The antibody Fv studied here covered a mostly helical surface of a bacterial DUF507 family protein. Acidic and basic side chains crowded one side of that surface, small and apolar residues lined the other, and a short loop joined them. The light chain faced mainly the charged side and the loop, while the second heavy-chain CDR lay over the apolar side. All structures, contacts and outcomes below came from a structure prediction model; no assay measured any binding.

Target: MDSIKDIVLDIFRRYAYGAPEDIIDRIERTAGLELDAVTPENAEPFLEAVRVELSAVMEGWKATFVTGVLRQLINKRINV

Starting Fv, the first parent: VH: EVQLVESGGGLVQPGGSLRLSCAASGFTFSEAAIHWVRQAPGKGLEWVASINSLIGKTSYADSVKGRFTISADTSKNTAYLQMNSLRAEDTAVYYCAREDLGTGSSSSRDDRSIYWGQGTLVTVSS VL: DIQMTQSPSSLSASVGDRVTITCRASQSISNYLAWYQQKPGKAPKLLIYSASSLQSGVPSRFSGSRSGTDFTLTISSLQPEDFATYYCQQYKVDPWTFGQGTKVEIK

The predicted pose of the binder on its target:
């Protein structure tokens, strides 16, 4: 059973290759929240931080895609 | 030039209310987080609240949750701290601070710093 | 919440001395650490951000460094105007947390 942090790292490895090495740290800072502290209540602000930070370093459609995949997986884990 | 000017401080009785303002110039709120930090006389710095309009998030210190509300009016480039049910321990200089969240790091952007206002004094006393 | 442990609480030094102030985070904060100088009655003045980046207009005698969760502010040659209280601050996550301060007194 994967943590939300593991899900984010896996999806970034698969679909966000080429992002800066510190992209996760930047997302955490923008959200004001560590990956380990993501909950149902803060998932949407966190996902918006993902979209914003990725949009600065990749094409907008790709950032939206990665964010969308993360949303689906986080929602599936929370609901399951 | 980034400037932050706090206003609205003053003397208020316990249980009273005040609204602080943080008027900003030299940046847009859409790429920044605004924080309120306070300092009681002779004490250290304590974070109070933040509003991040970029991601639609507000956050509060446990000591002020339910009593204080942070908000922003982007048309006036101003953030607010509504303080209700004030207590003596809320007496402090209140600073607003702007955190530059800047998106992207692949260009010449290296200005991720924090700008502070001069503060406004709030005194809660009978 | 991330605890910031700052040391020493105070120090006395002579003009020209090398002064070192340390700050330890209770967990990883990456490079999201700032150093401030504060004089009585004034707002904190940013010296260092991102652990080691010198803020514009700050003298080059100030520097910051990081080793894991340990952070250091160094003043290479203390000047009379450096009498102040210094704070570290993490800004990786909310709530922002600050060290308790180091009062630097000039002999």
């Amino acid at each position: 059973m994967d943590s939300i942090k593991d899900i984010v790292l896996d999806i970034f490895r698969r679909y966000a290759y080429g992002a800066p090495e510190d992209i996760i740290d930047r997302i955490e800072r923008t959200a004001g929240l560590e990956l380990d502290a993501v909950t149902p209540e803060n998932a949407e602000p966190f996902l918006e931080a993902v979209r914003v930070e990725l949009s600065a370093v990749m094409e907008g459609w790709k950032a939206t895609f990665v964010t969308g995949v993360l949303r689906q997986l986080i929602n599936k884990r929370i609901n399951v | 030039e980034v400037q932050l000017v706090e206003s609205g401080g003053g003397l208020v009785q316990p249980g009273g209310s005040l609204r602080l303002s943080c008027a900003a110039s030299g940046f847009t709120f859409s790429e920044a987080a605004i924080h309120w930090v306070r300092q009681a006389p002779g004490k250290g710095l304590e974070w109070v609240a933040s509003i991040n309009s970029l991601i639609g998030k507000t956050s509060y210190a446990d000591s002020v949750k339910g009593r204080f509300t942070i908000s922003a009016d982007t048309s006036k480039n101003t953030a607010y701290l509504q303080m209700n049910s004030l207590r003596a321990e809320d007496t402090a200089v209140y600073y607003c601070a702007r955190e530059d969240l800047g998106t992207g790091s692949s260009s010449s952007r290296d200005d991720r710093s924090i700008y502070w206002g001069q503060g406004t004094l709030v005194t809660v006393s009978s | 919440d991330i605890q910031m442990t700052q040391s020493p609480s105070s120090l006395s030094a002579s003009v020209g001395d090398r002064v070192t102030i340390t700050c330890r985070a209770s967990q990883s904060i990456s490079n999201y650490l700032a150093w401030y100088q504060q004089k009585p009655g004034k707002a904190p003045k940013l010296l260092i951000y991102s652990a080691s980046s010198l803020q514009s207009g700050v003298p080059s005698r100030f520097s910051g460094s990081r080793s894991g969760t340990d952070f250091t502010l160094t003043i290479s040659s203390l000047q009379p105007e450096d009498f102040a209280t210094y704070y570290c601050q993490q800004y990786k996550v909310d709530p922002w947390t600050f060290g308790q301060g180091t009062k630097v007194e000039i002999k």

Residues are numbered sequentially along each chain shown. The prefixes H: and L: mark the binder's heavy and light chains, and residues without a prefix belong to the target. Each mutant was built on the parent, the best design so far, and replaced it only if it was superior by the score.

H:Gly104Arg + H:Ser105Gly + L:Lys92Arg was far inferior by the score, and the parent was kept. In the parent, L:Lys92 in CDR-L3 formed salt bridges with Asp25 and Glu28, whereas the two CDR-H3 residues had no lasting contact. The model found no reliable placement for the mutant. Arginine keeps the positive charge, so its different size and shape, or the new bulk at H:104, may be at fault.

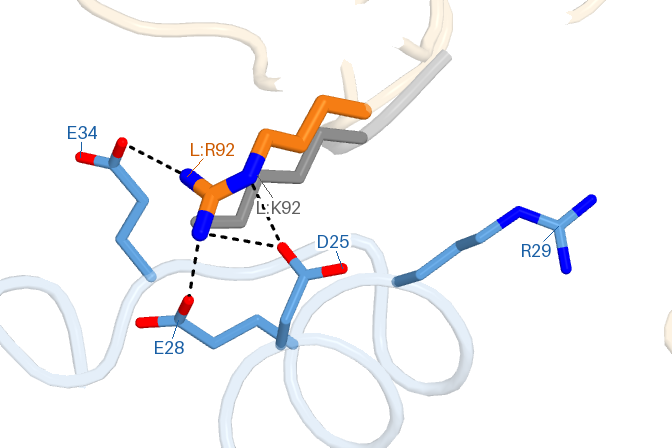
Close-up of L:Lys92Arg, with the old side chain in gray, the new one in orange and the target's Asp25, Glu28, Arg29 and Glu34 in blue. Dashes in these pictures mark polar contacts in a single prediction; a bond that most other predictions lack is treated as absent in the text.

H:Gly56Glu + L:Tyr32Trp + L:Asp94His was expected to hurt badly, and the parent stayed. L:Tyr32 in CDR-L1 had rested against Asp25 and Arg29, L:Asp94 had paired with Gly32 backbone to backbone, and H:Gly56 in CDR-H2 had only grazed Pro45. None of these contacts could be traced in the mutant, whose pose was uncertain. Tryptophan is aromatic too, but it is bulkier and lacks tyrosine's hydroxyl, which may have cost some fit.

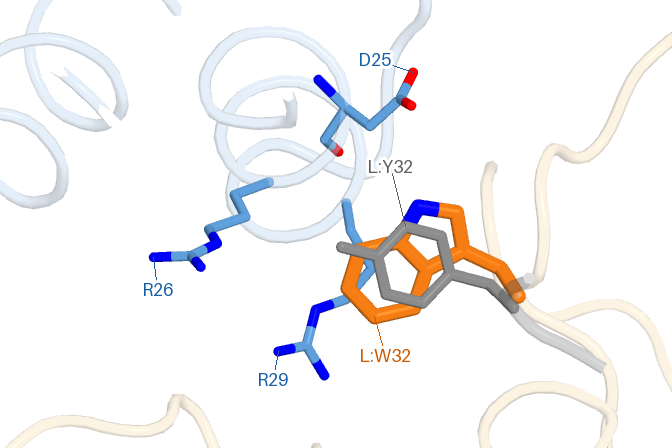
L:Tyr32Trp laid onto the parent's pose, beside the target's Asp25, Arg26 and Arg29.

H:Ile55Trp + L:Ser30His + L:Tyr32Trp was inferior by a wide margin, leaving the parent in place. H:Ile55, in CDR-H2, had nestled against Thr30, Ala31, Pro45, Glu48 and Ala49; L:Ser30, in CDR-L1, had hydrogen-bonded to Asp25. The mutant's placement was too uncertain to show what replaced them. A plausible reason is that tryptophan was too large for the space isoleucine had filled.

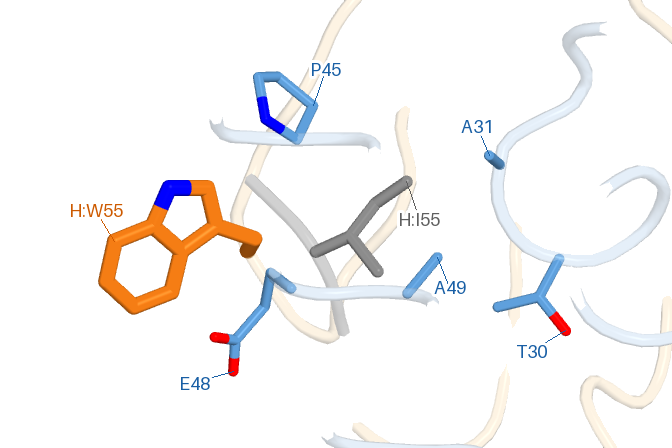
H:Ile55Trp laid onto the parent's pose, with the target's Thr30, Ala31, Pro45, Glu48 and Ala49.

H:Ile55Phe + H:Thr103Trp + L:Val93Phe was also expected to hurt severely, so the parent was retained. Before the change, H:Thr103 in CDR-H3 lay at the edge of Val52, and L:Val93 in CDR-L3 sat against Gly32 and Leu33. Every mutation put an aromatic ring where a smaller side chain had been, and the model no longer settled on a binding pose. Crowding is a reasonable inference, though no single ring can be blamed.

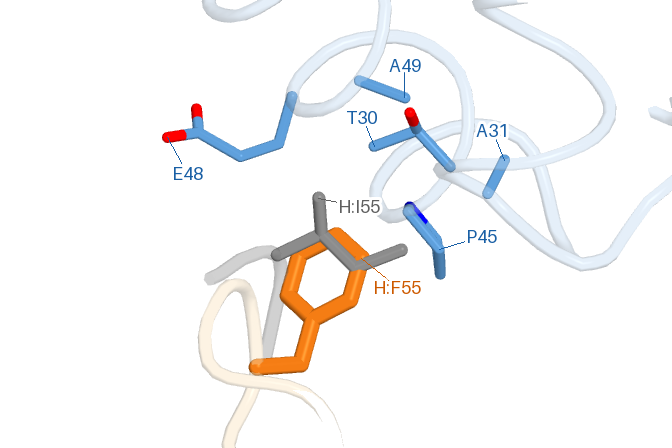
Close-up of H:Ile55Phe with the target's Thr30, Ala31, Pro45, Glu48 and Ala49.

H:Ile55His + H:Thr103Tyr + L:Gln27Asn fell far below the parent by the score and was dropped. L:Gln27, in CDR-L1, had hydrogen-bonded to Glu34, and H:Ile55 had held its mainly apolar neighbors. No dependable interface was predicted for the mutant. Histidine is more polar than isoleucine, which may suit that patch poorly; the contribution of asparagine, a shorter relative of glutamine, remains unknown.

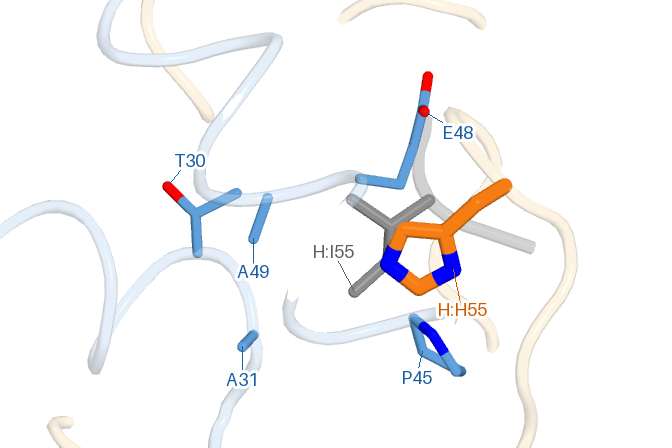
H:Ile55His laid onto the parent's pose, with the target's Thr30, Ala31, Pro45, Glu48 and Ala49.

H:Ile55Phe + H:Arg112Leu + L:Tyr91Glu was much inferior, and the parent did not change. H:Arg112, in CDR-H3, had lain along Arg29 despite the like charges of Arg26 and Arg29 nearby, and L:Tyr91 in CDR-L3 had made slight contact with Arg29. Removing one positive charge and adding a negative one might look favorable beside those arginines, yet the mutant had no trustworthy pose. The contacts do not explain why.

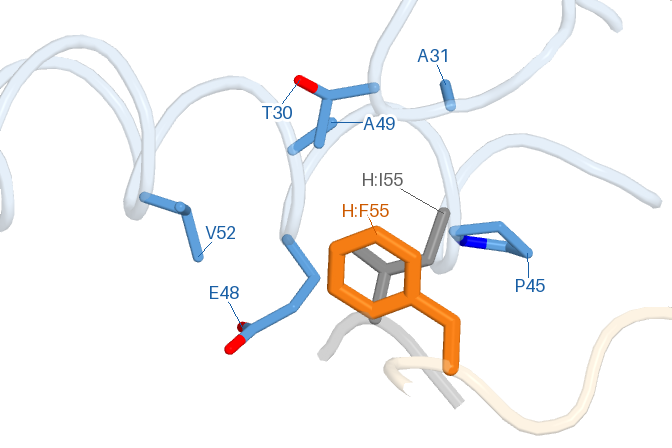
Close-up of H:Ile55Phe with the target's Thr30, Ala31, Pro45, Glu48, Ala49 and Val52.

H:Glu99Leu + H:Gly104Asn + L:Asp94Arg was expected to be strongly harmful, and the parent was kept. H:Glu99, in CDR-H3, had formed a salt bridge with Arg29. Leucine has no charge with which to do so, a likely part of the loss. H:Gly104 had touched nothing steadily, and L:Asp94 had used its backbone to bond with Gly32. The mutant's own contacts could not be read with confidence.

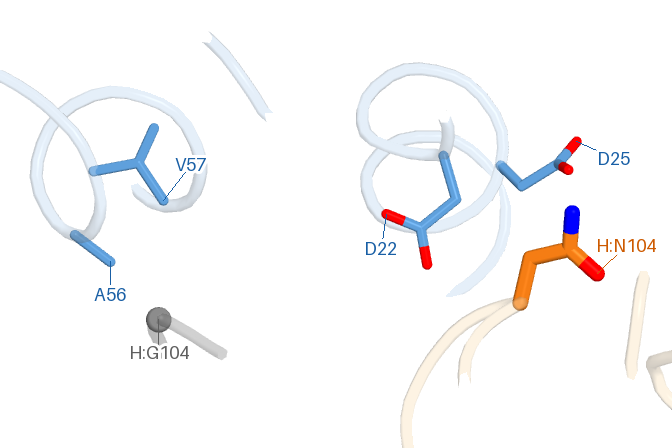
H:Gly104Asn laid onto the parent's pose, near the target's Asp22, Asp25, Ala56 and Val57.

H:Leu54Tyr + L:Tyr32Phe + L:Lys92Arg was inferior by a large amount, so it was not carried forward. H:Leu54, in CDR-H2, had covered Val52 with an apolar side chain, while L:Tyr32 and L:Lys92 had worked around Asp25, Glu28 and Arg29. Phenylalanine keeps tyrosine's ring but not its hydroxyl, so losing that polar group may have mattered. With an uncertain pose and several changes, this stays a guess.

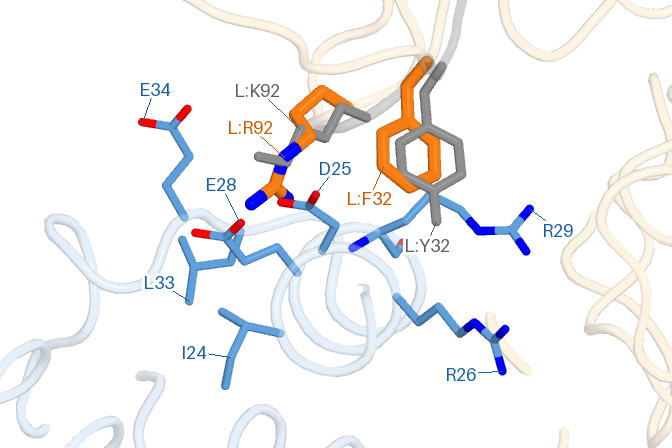
L:Lys92Arg and L:Tyr32Phe laid onto the parent's pose, with the target's Ile24, Asp25, Arg26, Glu28, Arg29, Leu33 and Glu34.

H:Ile55Ser + H:Lys57Tyr + L:Tyr32Phe was predicted to be far worse than the parent, which remained. H:Lys57, in CDR-H2, had placed its side chain against Pro45 and hydrogen-bonded to the backbone of Ala31. Serine at H:55 is small and polar, so it probably could not replace isoleucine's apolar cover. The model gave no firm placement that would show the effect of H:Tyr57.

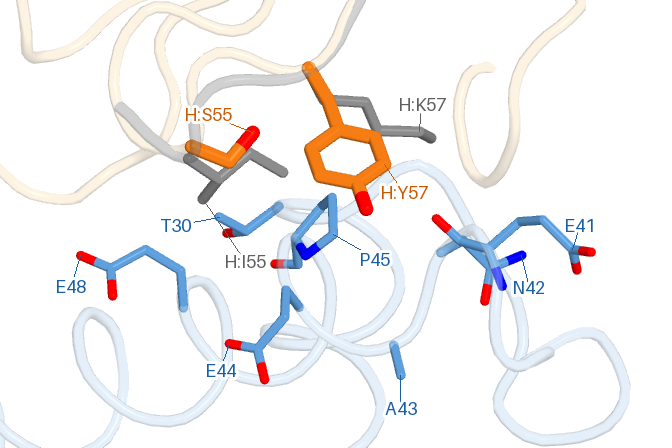
H:Ile55Ser and H:Lys57Tyr laid onto the parent's pose, with the target's Thr30, Glu41, Asn42, Ala43, Glu44, Pro45 and Glu48.

H:Ile55Tyr + H:Lys57Asn + L:Lys92Arg was again well below the parent by the score and was set aside. It altered the apolar contact of H:Ile55, the Ala31 and Pro45 contacts of H:Lys57, and the salt bridges of L:Lys92 together. Tyrosine is larger and more polar than isoleucine, a possible mismatch for the patch around Ala31 and Ala49. No confident interface remained to test that idea.

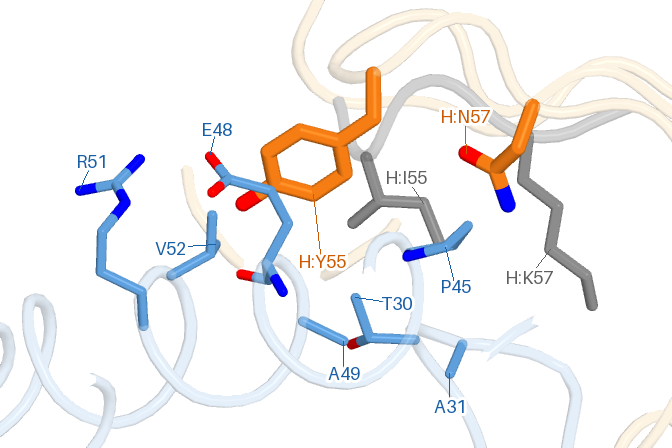
H:Ile55Tyr and H:Lys57Asn laid onto the parent's pose, with the target's Thr30, Ala31, Pro45, Glu48, Ala49, Arg51 and Val52.

H:Ile55Leu + H:Arg112Leu + L:Ser30Ile was expected to hurt greatly, and the parent held its place. Leucine matches isoleucine in size and apolar character but branches differently, so H:55 alone offers no clear explanation. L:Ser30Ile removed the hydroxyl that had hydrogen-bonded to Asp25, which is a more obvious possible cost. The mutant's pose was not reliable enough to tell these effects apart.

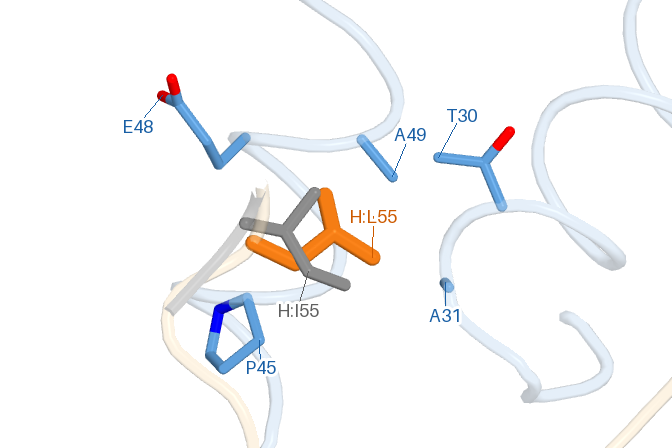
H:Ile55Leu laid onto the parent's pose, with the target's Thr30, Ala31, Pro45, Glu48 and Ala49.

H:Ile55Trp + H:Thr103Leu + L:Gln27Arg was likewise far inferior, and the parent was unchanged. A positive arginine at L:27 could in principle attract Glu34, and leucine at H:103 could give Val52 an apolar partner. Neither benefit could be seen, because the predicted placement was unreliable. The bulk of tryptophan at H:55 may have outweighed them, but the combination does not prove it.

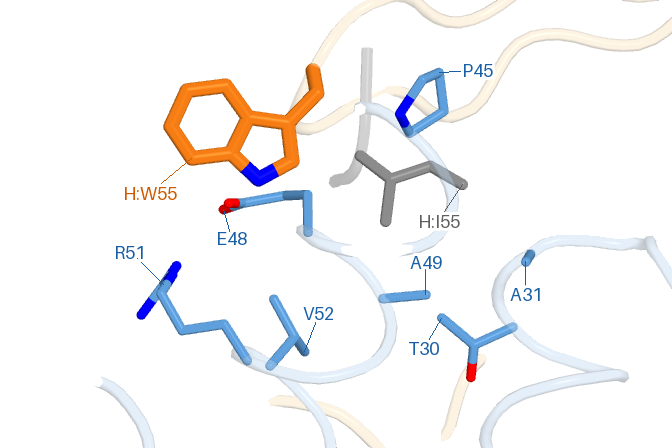
H:Ile55Trp laid onto the parent's pose, with the target's Thr30, Ala31, Pro45, Glu48, Ala49, Arg51 and Val52.

H:Glu99Leu + H:Gly102Lys + L:Tyr91Met was expected to hurt by a wide margin, so the parent stayed. The first mutation took away the negative partner of Arg29, and the third removed an aromatic ring close to the same residue. H:Gly102, in CDR-H3, had made no steady contact. Loss of the charge pairing is the simplest inference, although the model offered no sound pose for checking it.

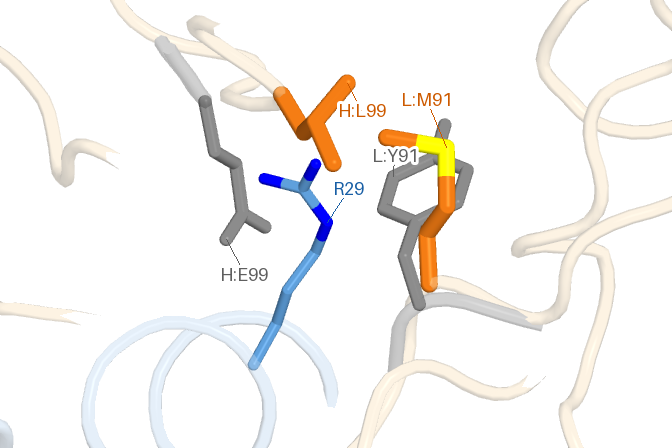
Close-up of H:Glu99Leu and L:Tyr91Met beside the target's Arg29.

H:Glu99Asp + H:Thr103Ile + L:Gln55Glu was far superior by the score and became the new parent. H:Asp99 kept the salt bridge with Arg29, and H:Ile103 now lay against Val52 and Glu53, where threonine had made only marginal contact. L:55, in CDR-L2, touched nothing steadily before or after. Keeping the negative charge while adding apolar cover over Val52 may have helped, but the gain belongs to the combination.

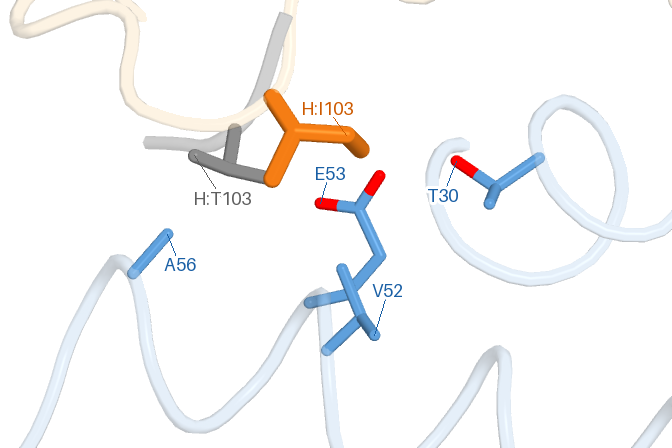
Close-up of H:Thr103Ile with the target's Thr30, Val52, Glu53 and Ala56.

H:Leu54Gly + H:Gly56Phe + H:Asp99Ser was much inferior to this new parent and was not adopted. H:Gly54 lost the cover over Val52 and merely brushed Glu48; H:Phe56 touched Pro45 no more than glycine had. H:Ser99 replaced the salt bridge to Arg29 with a hydrogen bond. H:Lys57 gained contact with Ala31, but H:Ile103 lost Glu53. The missing charge and apolar side chain probably both cost something.

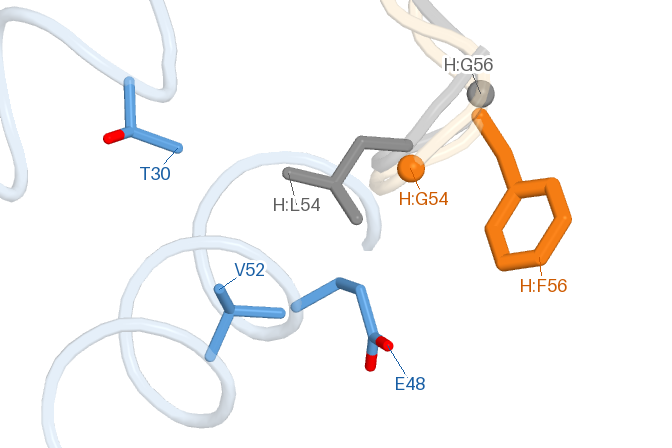
Close-up of H:Leu54Gly and H:Gly56Phe with the target's Thr30, Glu48 and Val52.

H:Lys57Leu + H:Ser105Tyr + L:Asp94Asn was superior by a plain margin and became the parent. H:Leu57 gave up the hydrogen bond to Ala31 but settled against Leu33 and Pro45, and H:Tyr105, in CDR-H3, reached Ala56. L:Asn94 preserved the backbone pairing with Gly32. H:Leu54 lost Val52, H:Ile55 lost Thr30, and the backbone bond from H:Asp100 to Arg29 disappeared. Better apolar matching at H:57 may have outweighed those losses.

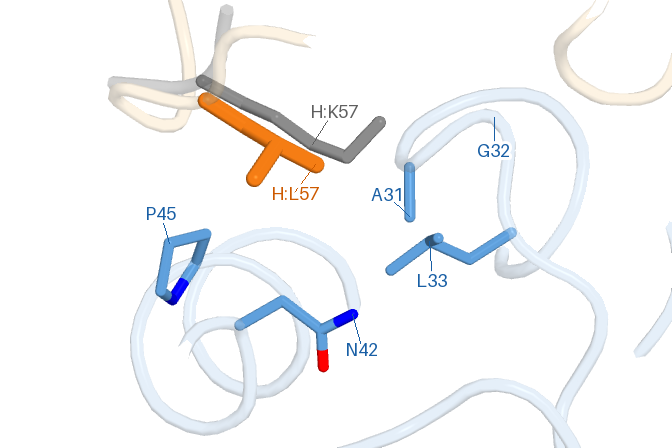
Close-up of H:Lys57Leu with the target's Ala31, Gly32, Leu33, Asn42 and Pro45.

H:Ile55His + L:Ser30Met + L:Tyr91Asp was expected to hurt badly, and the parent was retained. H:His55 hydrogen-bonded to the backbone of Ala31 and still met Pro45, but it lost Glu48 and Ala49. L:Met30 stayed on Asp25, while L:Asp91 exchanged side-chain packing on Arg29 for a hydrogen bond from its own backbone. H:Leu54 regained Val52 and added Glu48, and H:Asp100 recovered its bond to Arg29. These gains did not compensate, perhaps because a polar ring replaced apolar cover at H:55.

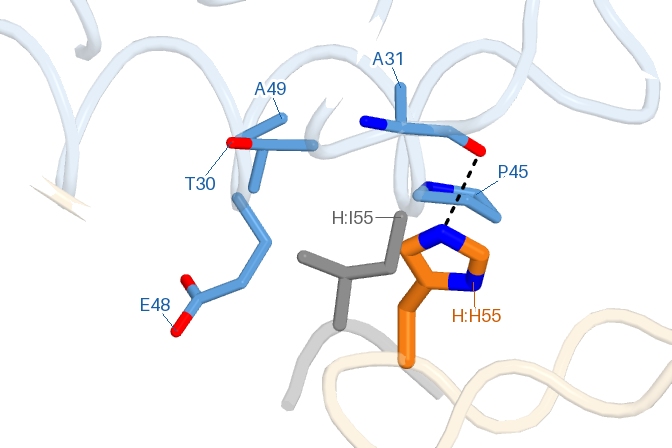
Close-up of H:Ile55His with the target's Thr30, Ala31, Pro45, Glu48 and Ala49.

H:Ile103Thr + H:Tyr105Ser + L:Ser30Asn was expected neither to help nor to hurt appreciably, so the parent stayed. H:Thr103 barely reached Val52, and H:Ser105 lost Ala56 altogether. L:Asn30 kept its place against Asp25 and added a hydrogen bond to it. That polar gain may have offset the lost apolar contacts, or those contacts may have counted for little; the combined result cannot decide.

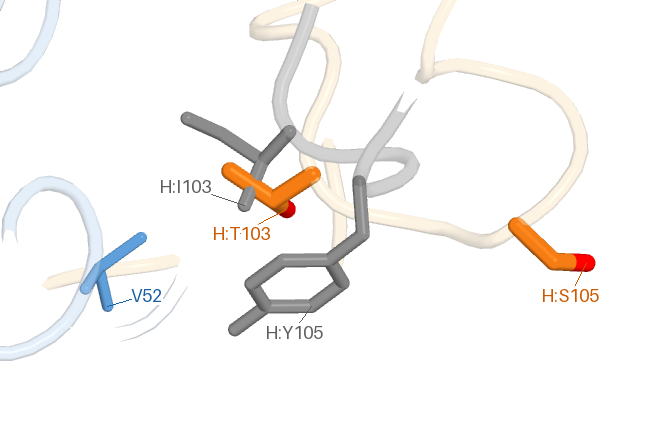
H:Ile103Thr and H:Tyr105Ser near the target's Val52, with the old binder laid onto the new pose.

The best design overall was therefore the parent carrying H:Lys57Leu, H:Glu99Asp, H:Thr103Ile, H:Ser105Tyr, L:Gln55Glu and L:Asp94Asn. It was far superior to the starting Fv by the score, and its interface was predicted with confidence.

Final design: VH: EVQLVESGGGLVQPGGSLRLSCAASGFTFSEAAIHWVRQAPGKGLEWVASINSLIGLTSYADSVKGRFTISADTSKNTAYLQMNSLRAEDTAVYYCARDDLGIGYSSSRDDRSIYWGQGTLVTVSS VL: DIQMTQSPSSLSASVGDRVTITCRASQSISNYLAWYQQKPGKAPKLLIYSASSLESGVPSRFSGSRSGTDFTLTISSLQPEDFATYYCQQYKVNPWTFGQGTKVEIK

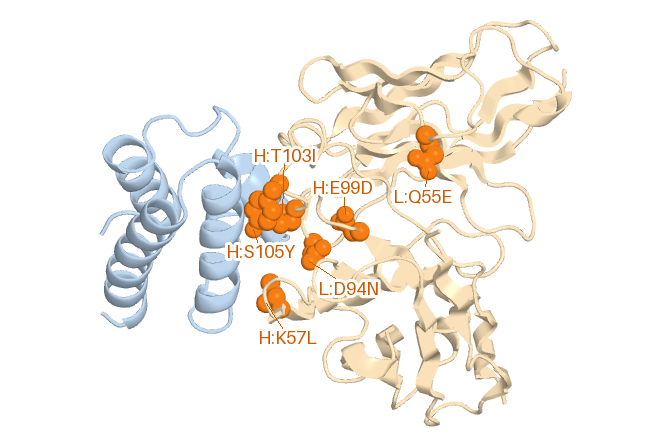
The whole final complex, with the target in pale blue, the binder in pale orange and the side chains that differ from the start as orange spheres.

The predictions favor a binder that matches this target's two kinds of surface. Over Ala31, Pro45, Glu48 and Ala49, they favor keeping isoleucine at H:55: aromatic, polar and even leucine replacements all appeared in inferior mutants, though always with other changes. Leucine at H:57 suits Leu33 and Pro45 in the best design, so the hydrogen bond from lysine was not essential there.

Near Arg29, a negative side chain at H:99 is favored. Aspartate kept the salt bridge in a superior mutant, while leucine and serine appeared only in inferior ones. On the light chain, the safer choices are lysine at L:92, facing Asp25 and Glu28, and tyrosine at L:32, beside Asp25 and Arg29. Arginine at the first and phenylalanine or tryptophan at the second never accompanied a gain, but neither position was tested alone. A small polar residue at L:30 can serve Asp25, and either aspartate or asparagine at L:94 can keep the backbone pairing with Gly32.

Isoleucine at H:103 and tyrosine at H:105 add apolar contact with Val52 and Ala56, but they look optional, since reverting both alongside L:Ser30Asn left the score about level. The main things to avoid are removing the negative charge at H:99, replacing isoleucine at H:55, and assuming that more contacts will mean stronger predicted binding.